# A minibinder against a bacterial site-specific integrase

A tryptophan sits in a long loop between helices of this target, a bacterial site-specific integrase or possibly one domain of it. The binder is an 89-residue helical miniprotein.

Target sequence: MLDSFAEYLRFQNRSPATVKGYCADLIAFAAWFEQSNGDELTPQRLTPTDVREYRQFLLQRGAKPATINRHLAAIRAWIAWARANGLTDYNPTNGVKDVEQQKLAPQWLDKRQQAALLKELERDLAAARTEAAKRQAVRD

Starting binder: SEEEEEEELAERFLEDLKEFMSEDELRDVEFFLDEKGISEEEFMAFIILFLSAIGRVFGENLSPKKQVEAFKYYFEKFLDFIERMKAAQ

Backbone model:
């Protein structure tokens, strides 16, 4: 049930936007599953083939890789919930990989500028992370 | 103060994100921040660092639209960096 799944996500401190998004993604998946298989979606009926077919369906409709991967993440979270609640002991999402993302930089951002920005950003992130780790390590 | 200026720039950039990104793209950003356990404060710090890097590489010539276009590309790099740091633990 989506209400129980939503509550599970809230207990894991997921943001309201994430909870809403996961539930919306599952409603879309359930509609597709019922249309494709003629049966109501349940954790016990789901197979790895169904998950791969849904991934392909989204690809064929032109969904972006990040969006497809978000949908897959919602399915994985739903199965984790189902297993945590004893509804199934099988994980039909094992071995179903995300769609690889080959994002292109904006055309106006040339390769030298791309490398310069990456270098500056990674340097600053590493420095910020190191300072935070030092402060965290000081406990007594 | 410089801290107040950085915070104002970051808040304006948040408005630029809302203007130049779709609702699905904004939802993707929120999803991945939550998935990686990145707080709002950490995200704002990333925005400040990103805008500082933009300034160092381009100066003050980049339009808000181009800044958002670059942000979308480098947000993925930010997520990859966090993944590598977690793997090194």

Every structure and binding effect described here is computed, and however plausible, none has been measured. Each mutant is made from the running best and compared with it, beginning with the starting binder. All swaps are in the binder.

## D24->S/E30->H/F31->K/A53->N

Here's the takeaway for D24->S/E30->H/F31->K/A53->N: predicted binding deteriorates. The swaps remove two acids and an aromatic ring from helix 2 and add an amide to helix 3. Neither this mutant nor the start docks reliably, so contacts cannot explain the drop. The start remains the running best.

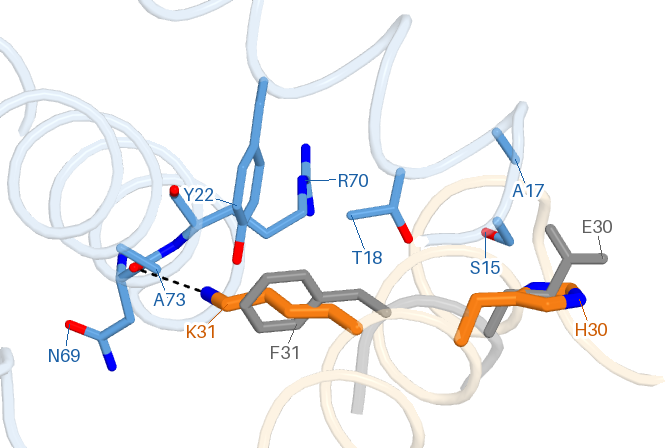
F31->K and E30->H near target T18, Y22 and R70, with old side chains gray, new ones orange and target residues blue. Throughout, dashed lines are the polar contacts of just the one model drawn; a bond that most other predictions lack is treated as absent in the text.

## F31->Y/Y73->R

All told, the F31->Y/Y73->R mutant is predicted to bind more weakly. It adds a hydroxyl on helix 2 and trades a helix 4 ring for a positive charge. Its placement is too uncertain to suggest a cause, and both swaps are dropped.

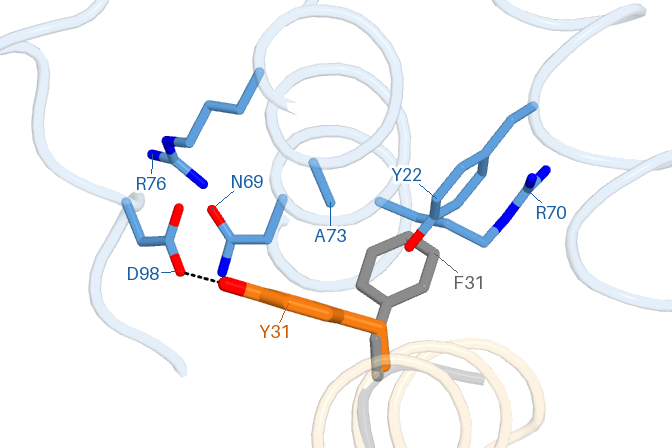
F31->Y near target Y22, R70 and A73, with the old binder laid onto the new pose.

## E25->Q/Y74->F

On this prediction, E25->Q/Y74->F would leave binding about the same. Removing a charge from helix 2 and a hydroxyl from helix 4 still gives no dependable complex, and the start stands.

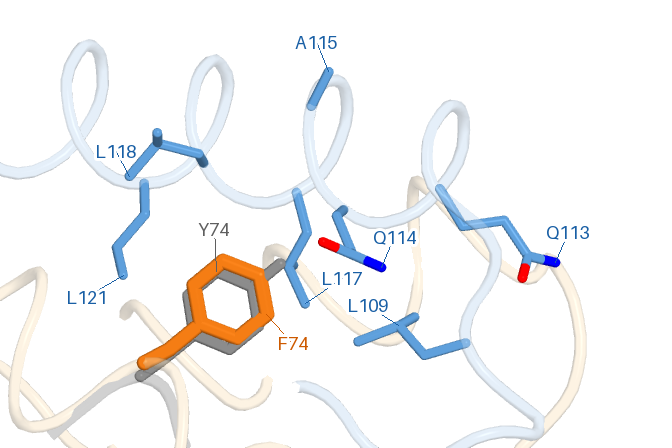
Y74->F near target L109, Q114, L117 and L118.

## F31->A/R56->W/K66->S/Y74->F

With F31->A/R56->W/K66->S/Y74->F, binding drops, per the model. The docking stays unresolved, and the mutant is discarded. Like the other mutants that replace binder F31, it fares worse, but that swap never comes alone.

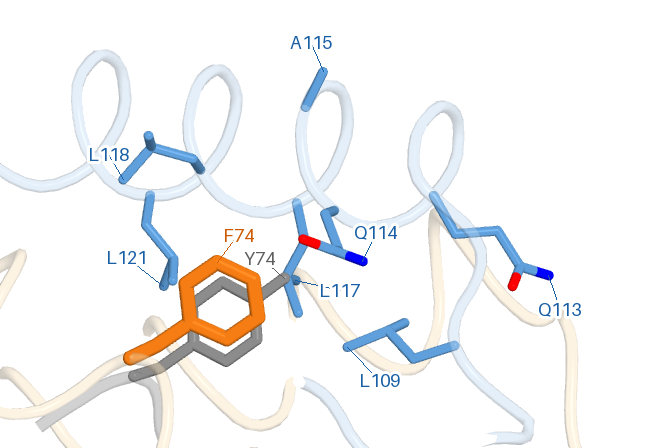
Y74->F near target L109, Q113, L117 and L121.

## R56->K/Y73->E

R56->K/Y73->E appears to impair predicted binding. Helix 3 keeps its positive charge while helix 4 exchanges a ring for an acid. There are again no trustworthy contacts to interpret, and the start is retained.

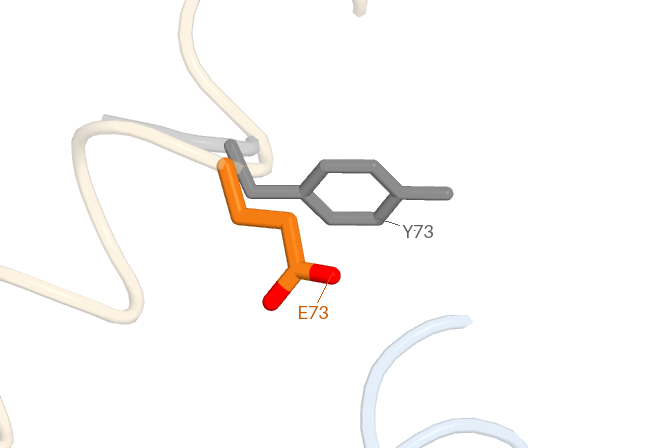
Y73->E, with the old binder laid onto the new pose and no target residue close enough to draw.

## F32->Y/D34->E

The thing to know about F32->Y/D34->E is that it greatly strengthens the predicted interaction. A well-defined complex now emerges. On helix 2, binder Y32 rests against target A66 and hydrogen-bonds to its backbone. Binder E34 forms a salt bridge with target R14 and hydrogen-bonds to target T18 and S15, including the S15 backbone.

A new hydroxyl and a slightly longer acid plausibly fix the helix in place, though their shares cannot be separated. This becomes the running best.

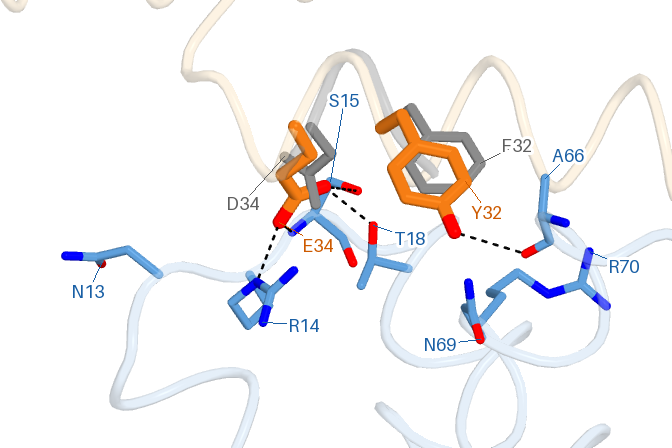
D34->E and F32->Y near target R14, S15, T18 and A66.

## E35->D/Y73->I

Here's the takeaway for E35->D/Y73->I: predicted binding deteriorates sharply. In the running best, binder E35 pairs with target R14, and binder Y73 lies along the target loop at K103, L104 and A105. The mutant loses its defined placement altogether. Shorter reach, loss of the broad ring or both could be responsible, and neither swap is kept.

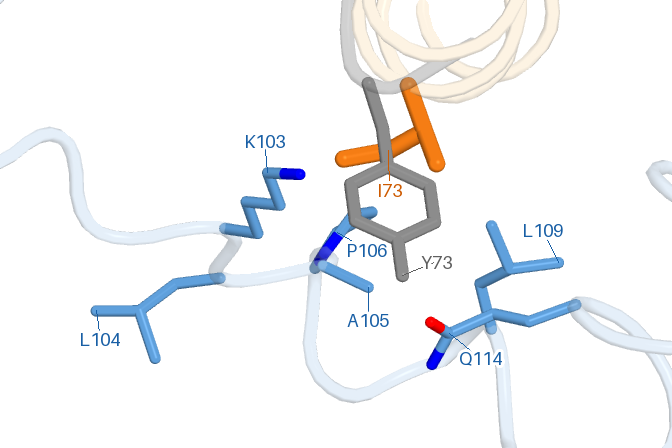
Y73->I near target K103, L104, A105 and P106.

## R27->F/K77->F

All told, the R27->F/K77->F mutant is predicted to bind more strongly. Binder R27 has a salt bridge to target D25 and a hydrogen bond to the target G21 backbone, but crowds the like-charged target R70. Its replacement, F27, lies against target A17, T18, G21 and R70. On helix 4, binder F77 keeps the lysine's contact with target L118 and adds target K103.

Less repulsion and more buried nonpolar surface probably outweigh the lost polar bonds and some contacts that binder D24 and D28 give up. Both swaps join the running best.

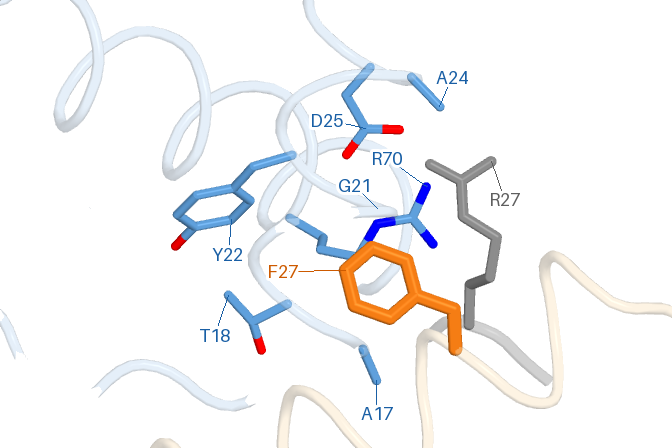
R27->F near target A17, T18, G21, D25 and R70.

## E34->D/E76->Q

On this prediction, E34->D/E76->Q would make binding much weaker. Binder D34 still reaches target R14 and T18 but loses the hydrogen bonds to target S15, and binder E35 loses its salt bridge to R14. Binder position 76 touches target K103 either way, so the shortened acid is the likelier cause. The mutant is set aside.

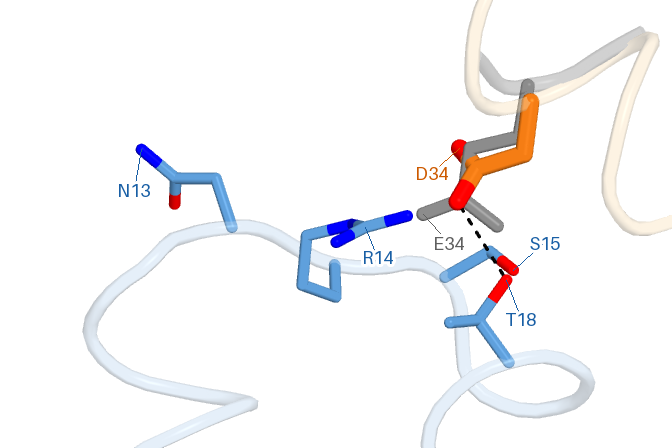
E34->D near target R14, S15 and T18.

## D24->P/D80->N

With D24->P/D80->N, binding drops steeply, per the model. Binder D24 holds target R70 through a salt bridge and a backbone hydrogen bond, whereas proline only grazes it. On helix 4, binder N80 loses the aspartate's salt bridge to target K103 and finds no lasting partner. Both acids seem useful opposite these basic residues, although proline may also disturb helix 2. The running best keeps both aspartates.

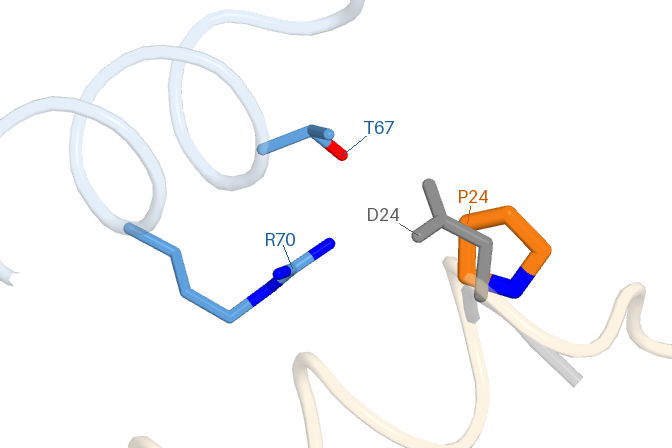
D24->P near target T67 and R70.

## R56->H/E76->K

R56->H/E76->K appears to impair predicted binding. On helix 3, binder R56 bridges target E120 and D124, while the shorter, mostly neutral histidine merely touches E120. Binder K76 trades contact with target K103 for a hydrogen bond to the target Q102 backbone. That bond probably cannot repay the lost charge pairs, and the swaps are dropped.

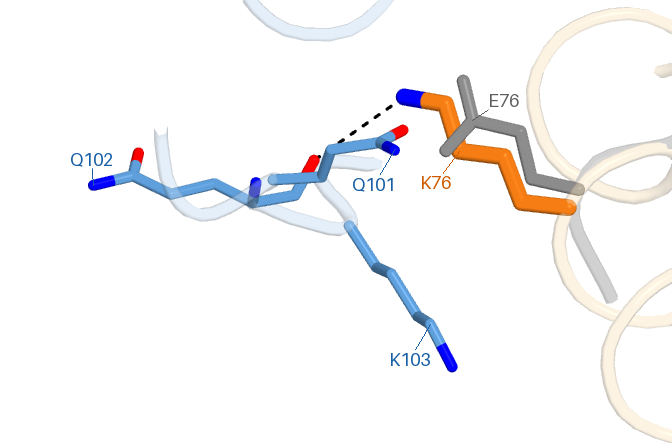
E76->K near target Q101, Q102 and K103.

## E76->Q/M85->E

The thing to know about E76->Q/M85->E is that it strengthens the predicted interaction. Binder Q76 touches target K103 as the glutamate does. Late in helix 4, binder E85 keeps the methionine's contact with target R129 and adds a salt bridge, the likeliest source of the gain. Both swaps enter the running best. That Q76 is tolerated here also points to E34->D as the problem in their earlier pairing.

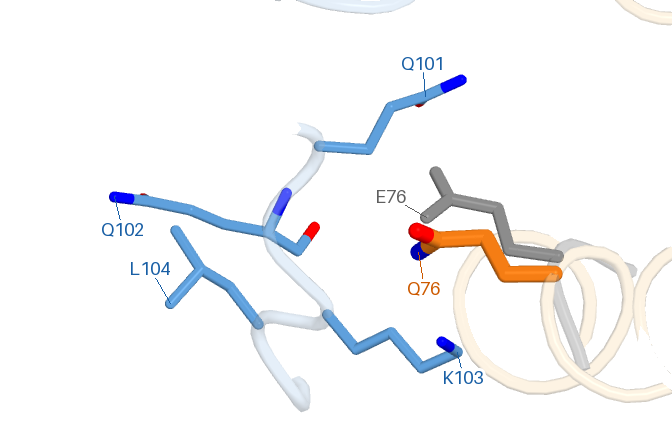
E76->Q near target Q102, K103 and L104.

## F20->Y/K66->Q

Here's the takeaway for F20->Y/K66->Q: predicted binding holds roughly steady. Binder position 20, on helix 1, makes no persistent target contact with either ring. Binder Q66 leans on target W108 as the lysine does, suggesting that this contact needs no charge. The running best is unchanged.

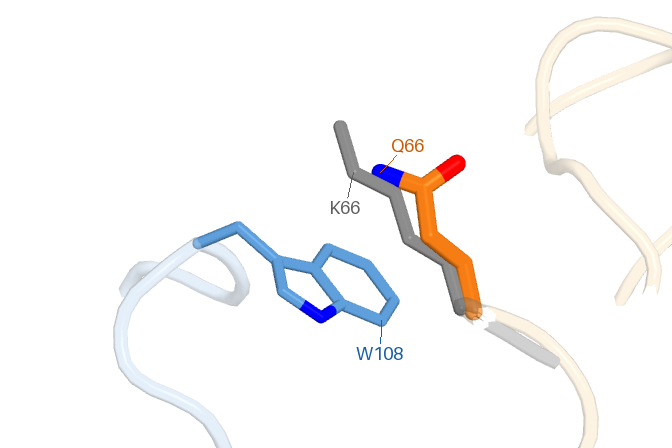
K66->Q beside target W108.

## Y32->F/L62->M

All told, the Y32->F/L62->M mutant is predicted to bind far more weakly. It no longer docks reliably. Phenylalanine lacks the hydroxyl with which binder Y32 bonds to the target A66 backbone, which fits the idea that this bond anchors helix 2. However, binder L62 sits in a loop against target W108, and its replacement may also matter. Neither swap is carried forward.

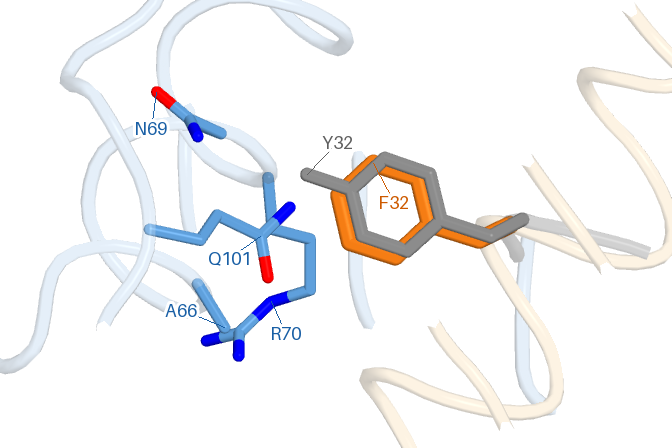
Y32->F near target A66, N69 and R70.

## Y73->I/E85->A

On this prediction, Y73->I/E85->A would make binding much weaker. Binder Y73 spans target K103 through P106 and hydrogen-bonds to target Q114, whereas isoleucine reaches only L104 and A105. Binder A85 still touches target R129 but cannot form the salt bridge. Binder Y74 also loses contacts, and new ones at binder F77 evidently fail to compensate. The running best stands.

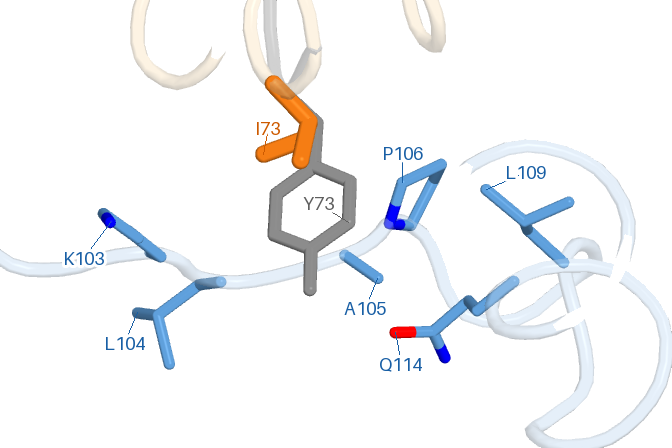
Y73->I near target K103, L104, A105, P106 and Q114.

## F27->K/L49->P/K72->E/F77->Y

With F27->K/L49->P/K72->E/F77->Y, binding drops, per the model. Binder K27 gives up the ring's contacts with target T18 and G21 and restores a positive charge beside target R70. Binder P49 still touches target D124 and L125, but proline may strain helix 3.

Binder E72 relieves a like-charge encounter with target K64 and gains a backbone hydrogen bond with target K103. Binder Y77 keeps target L118 while shifting from K103 to L121 and E122. Any benefit from these two is hidden in the overall loss, and all four swaps are dropped.

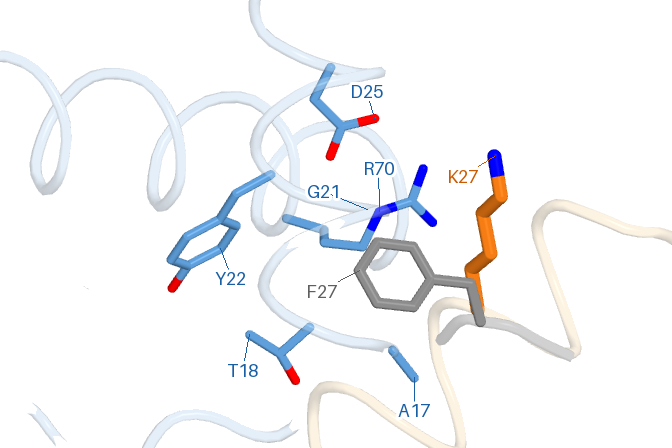
F27->K near target T18, G21 and R70.

## A45->E/A53->V/V57->N/K66->Q

A45->E/A53->V/V57->N/K66->Q appears to improve predicted binding. On helix 3, binder E45 reaches target A128, where alanine has no lasting contact. Binder A53 only brushes target L117 and E120, while V53 settles against both and adds L121. Binder N57 gives up the valine's contact with target A116, keeps L117 and hydrogen-bonds to E120. Binder Q66 stays on target W108, and binder R84 gains a salt bridge to target E122.

K66->Q looks neutral in its earlier pairing, so a closer fit along helix 3 is the likely explanation, though no single swap is isolated. All four join the running best.

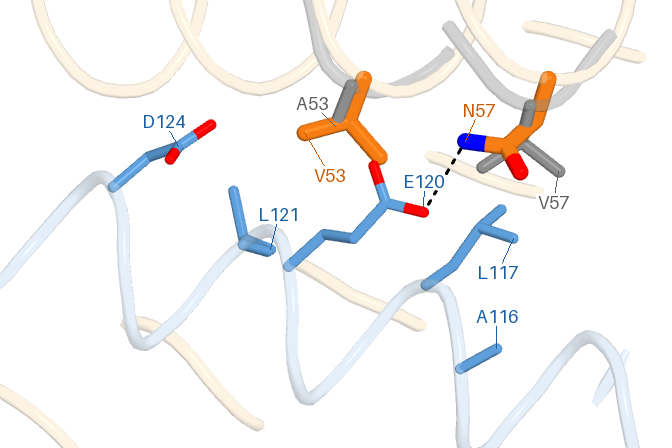
A53->V and V57->N near target L117, E120 and L121.

## D28->Y/E34->Q/F46->L/Y73->L

The thing to know about D28->Y/E34->Q/F46->L/Y73->L is that it greatly weakens the predicted interaction. Binder Y28 loses the aspartate's hydrogen bond to target T67 and salt bridge to target R70. Binder Q34 touches target R14 but keeps none of the glutamate's polar bonds. Binder L46 loses the phenylalanine's contact with target L121, and binder L73 leaves the target loop for Q114 and L118. With losses so widespread, no one swap can be blamed, and none is kept.

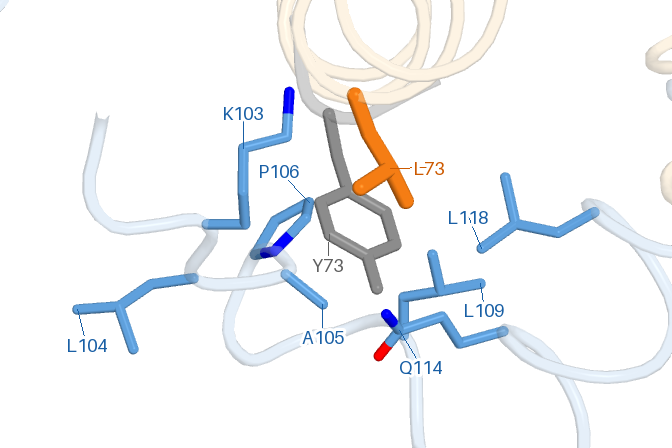
Y73->L near target K103, P106, Q114 and L118.

## Q67->K/F81->W

Here's the takeaway for Q67->K/F81->W: predicted binding stays about the same. Binder position 67 has no stable target partner before or after. Binder W81 covers the same target residues as phenylalanine, E122, L125, A126 and R129, so the larger ring seems to add little. The running best is retained.

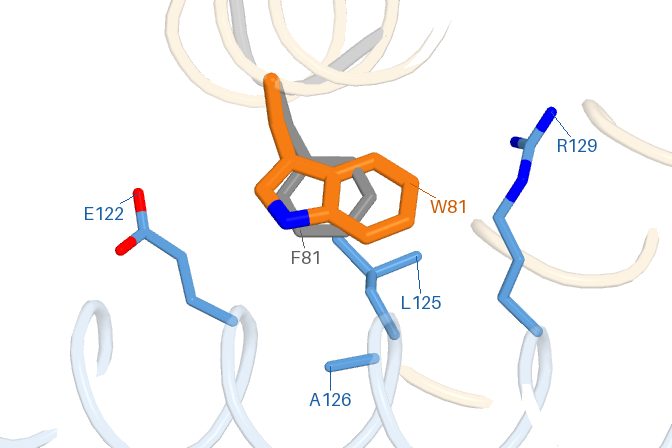
F81->W near target E122, L125, A126 and R129.

## The best design and what the target wants

The best design carries R27->F/F32->Y/D34->E/A45->E/A53->V/V57->N/K66->Q/E76->Q/K77->F/M85->E. It is predicted to bind far better than the start, with a confidently modelled interface.

Final binder: SEEEEEEELAERFLEDLKEFMSEDELFDVEFYLEEKGISEEEFMEFIILFLSVIGRNFGENLSPKQQVEAFKYYFQFFLDFIEREKAAQ

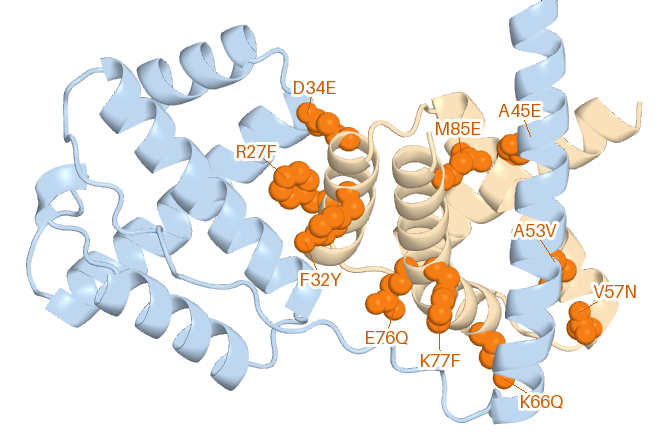
The whole final complex, with the target pale blue, the binder pale orange and side chains that differ from the start as orange spheres.

On binder helix 2, the predictions favor acids facing basic target residues: D24 and D28 at target R70, and full-length glutamates at 34 and 35 for target R14. They favor tyrosine at binder 32 for the target A66 backbone, and phenylalanine at binder 27 over target T18 and G21.

Along the target's loop, the modelled interface rests on binder F58, L62, Q66, E69 and A70 around target W108, and on binder Y73 across target K103 to P106. The target's leucines, L117, L118, L121 and L125, take nonpolar or aromatic side chains from binder F46, L49, V53, Y74, F77, F78 and F81. Around them, the predictions favor complementary charges: binder R56 for target E120 and D124, binder D80 for target K103, and binder E85 for target R129.

The predictions disfavor a positive charge at binder 27, shortened or neutralized interface acids, prolines in the contacting helices and loss of the tyrosines at binder 32 and 73. Binder positions 20, 66, 67 and 81 seem to tolerate modest changes. Because every mutant combines swaps, each preference remains an inference.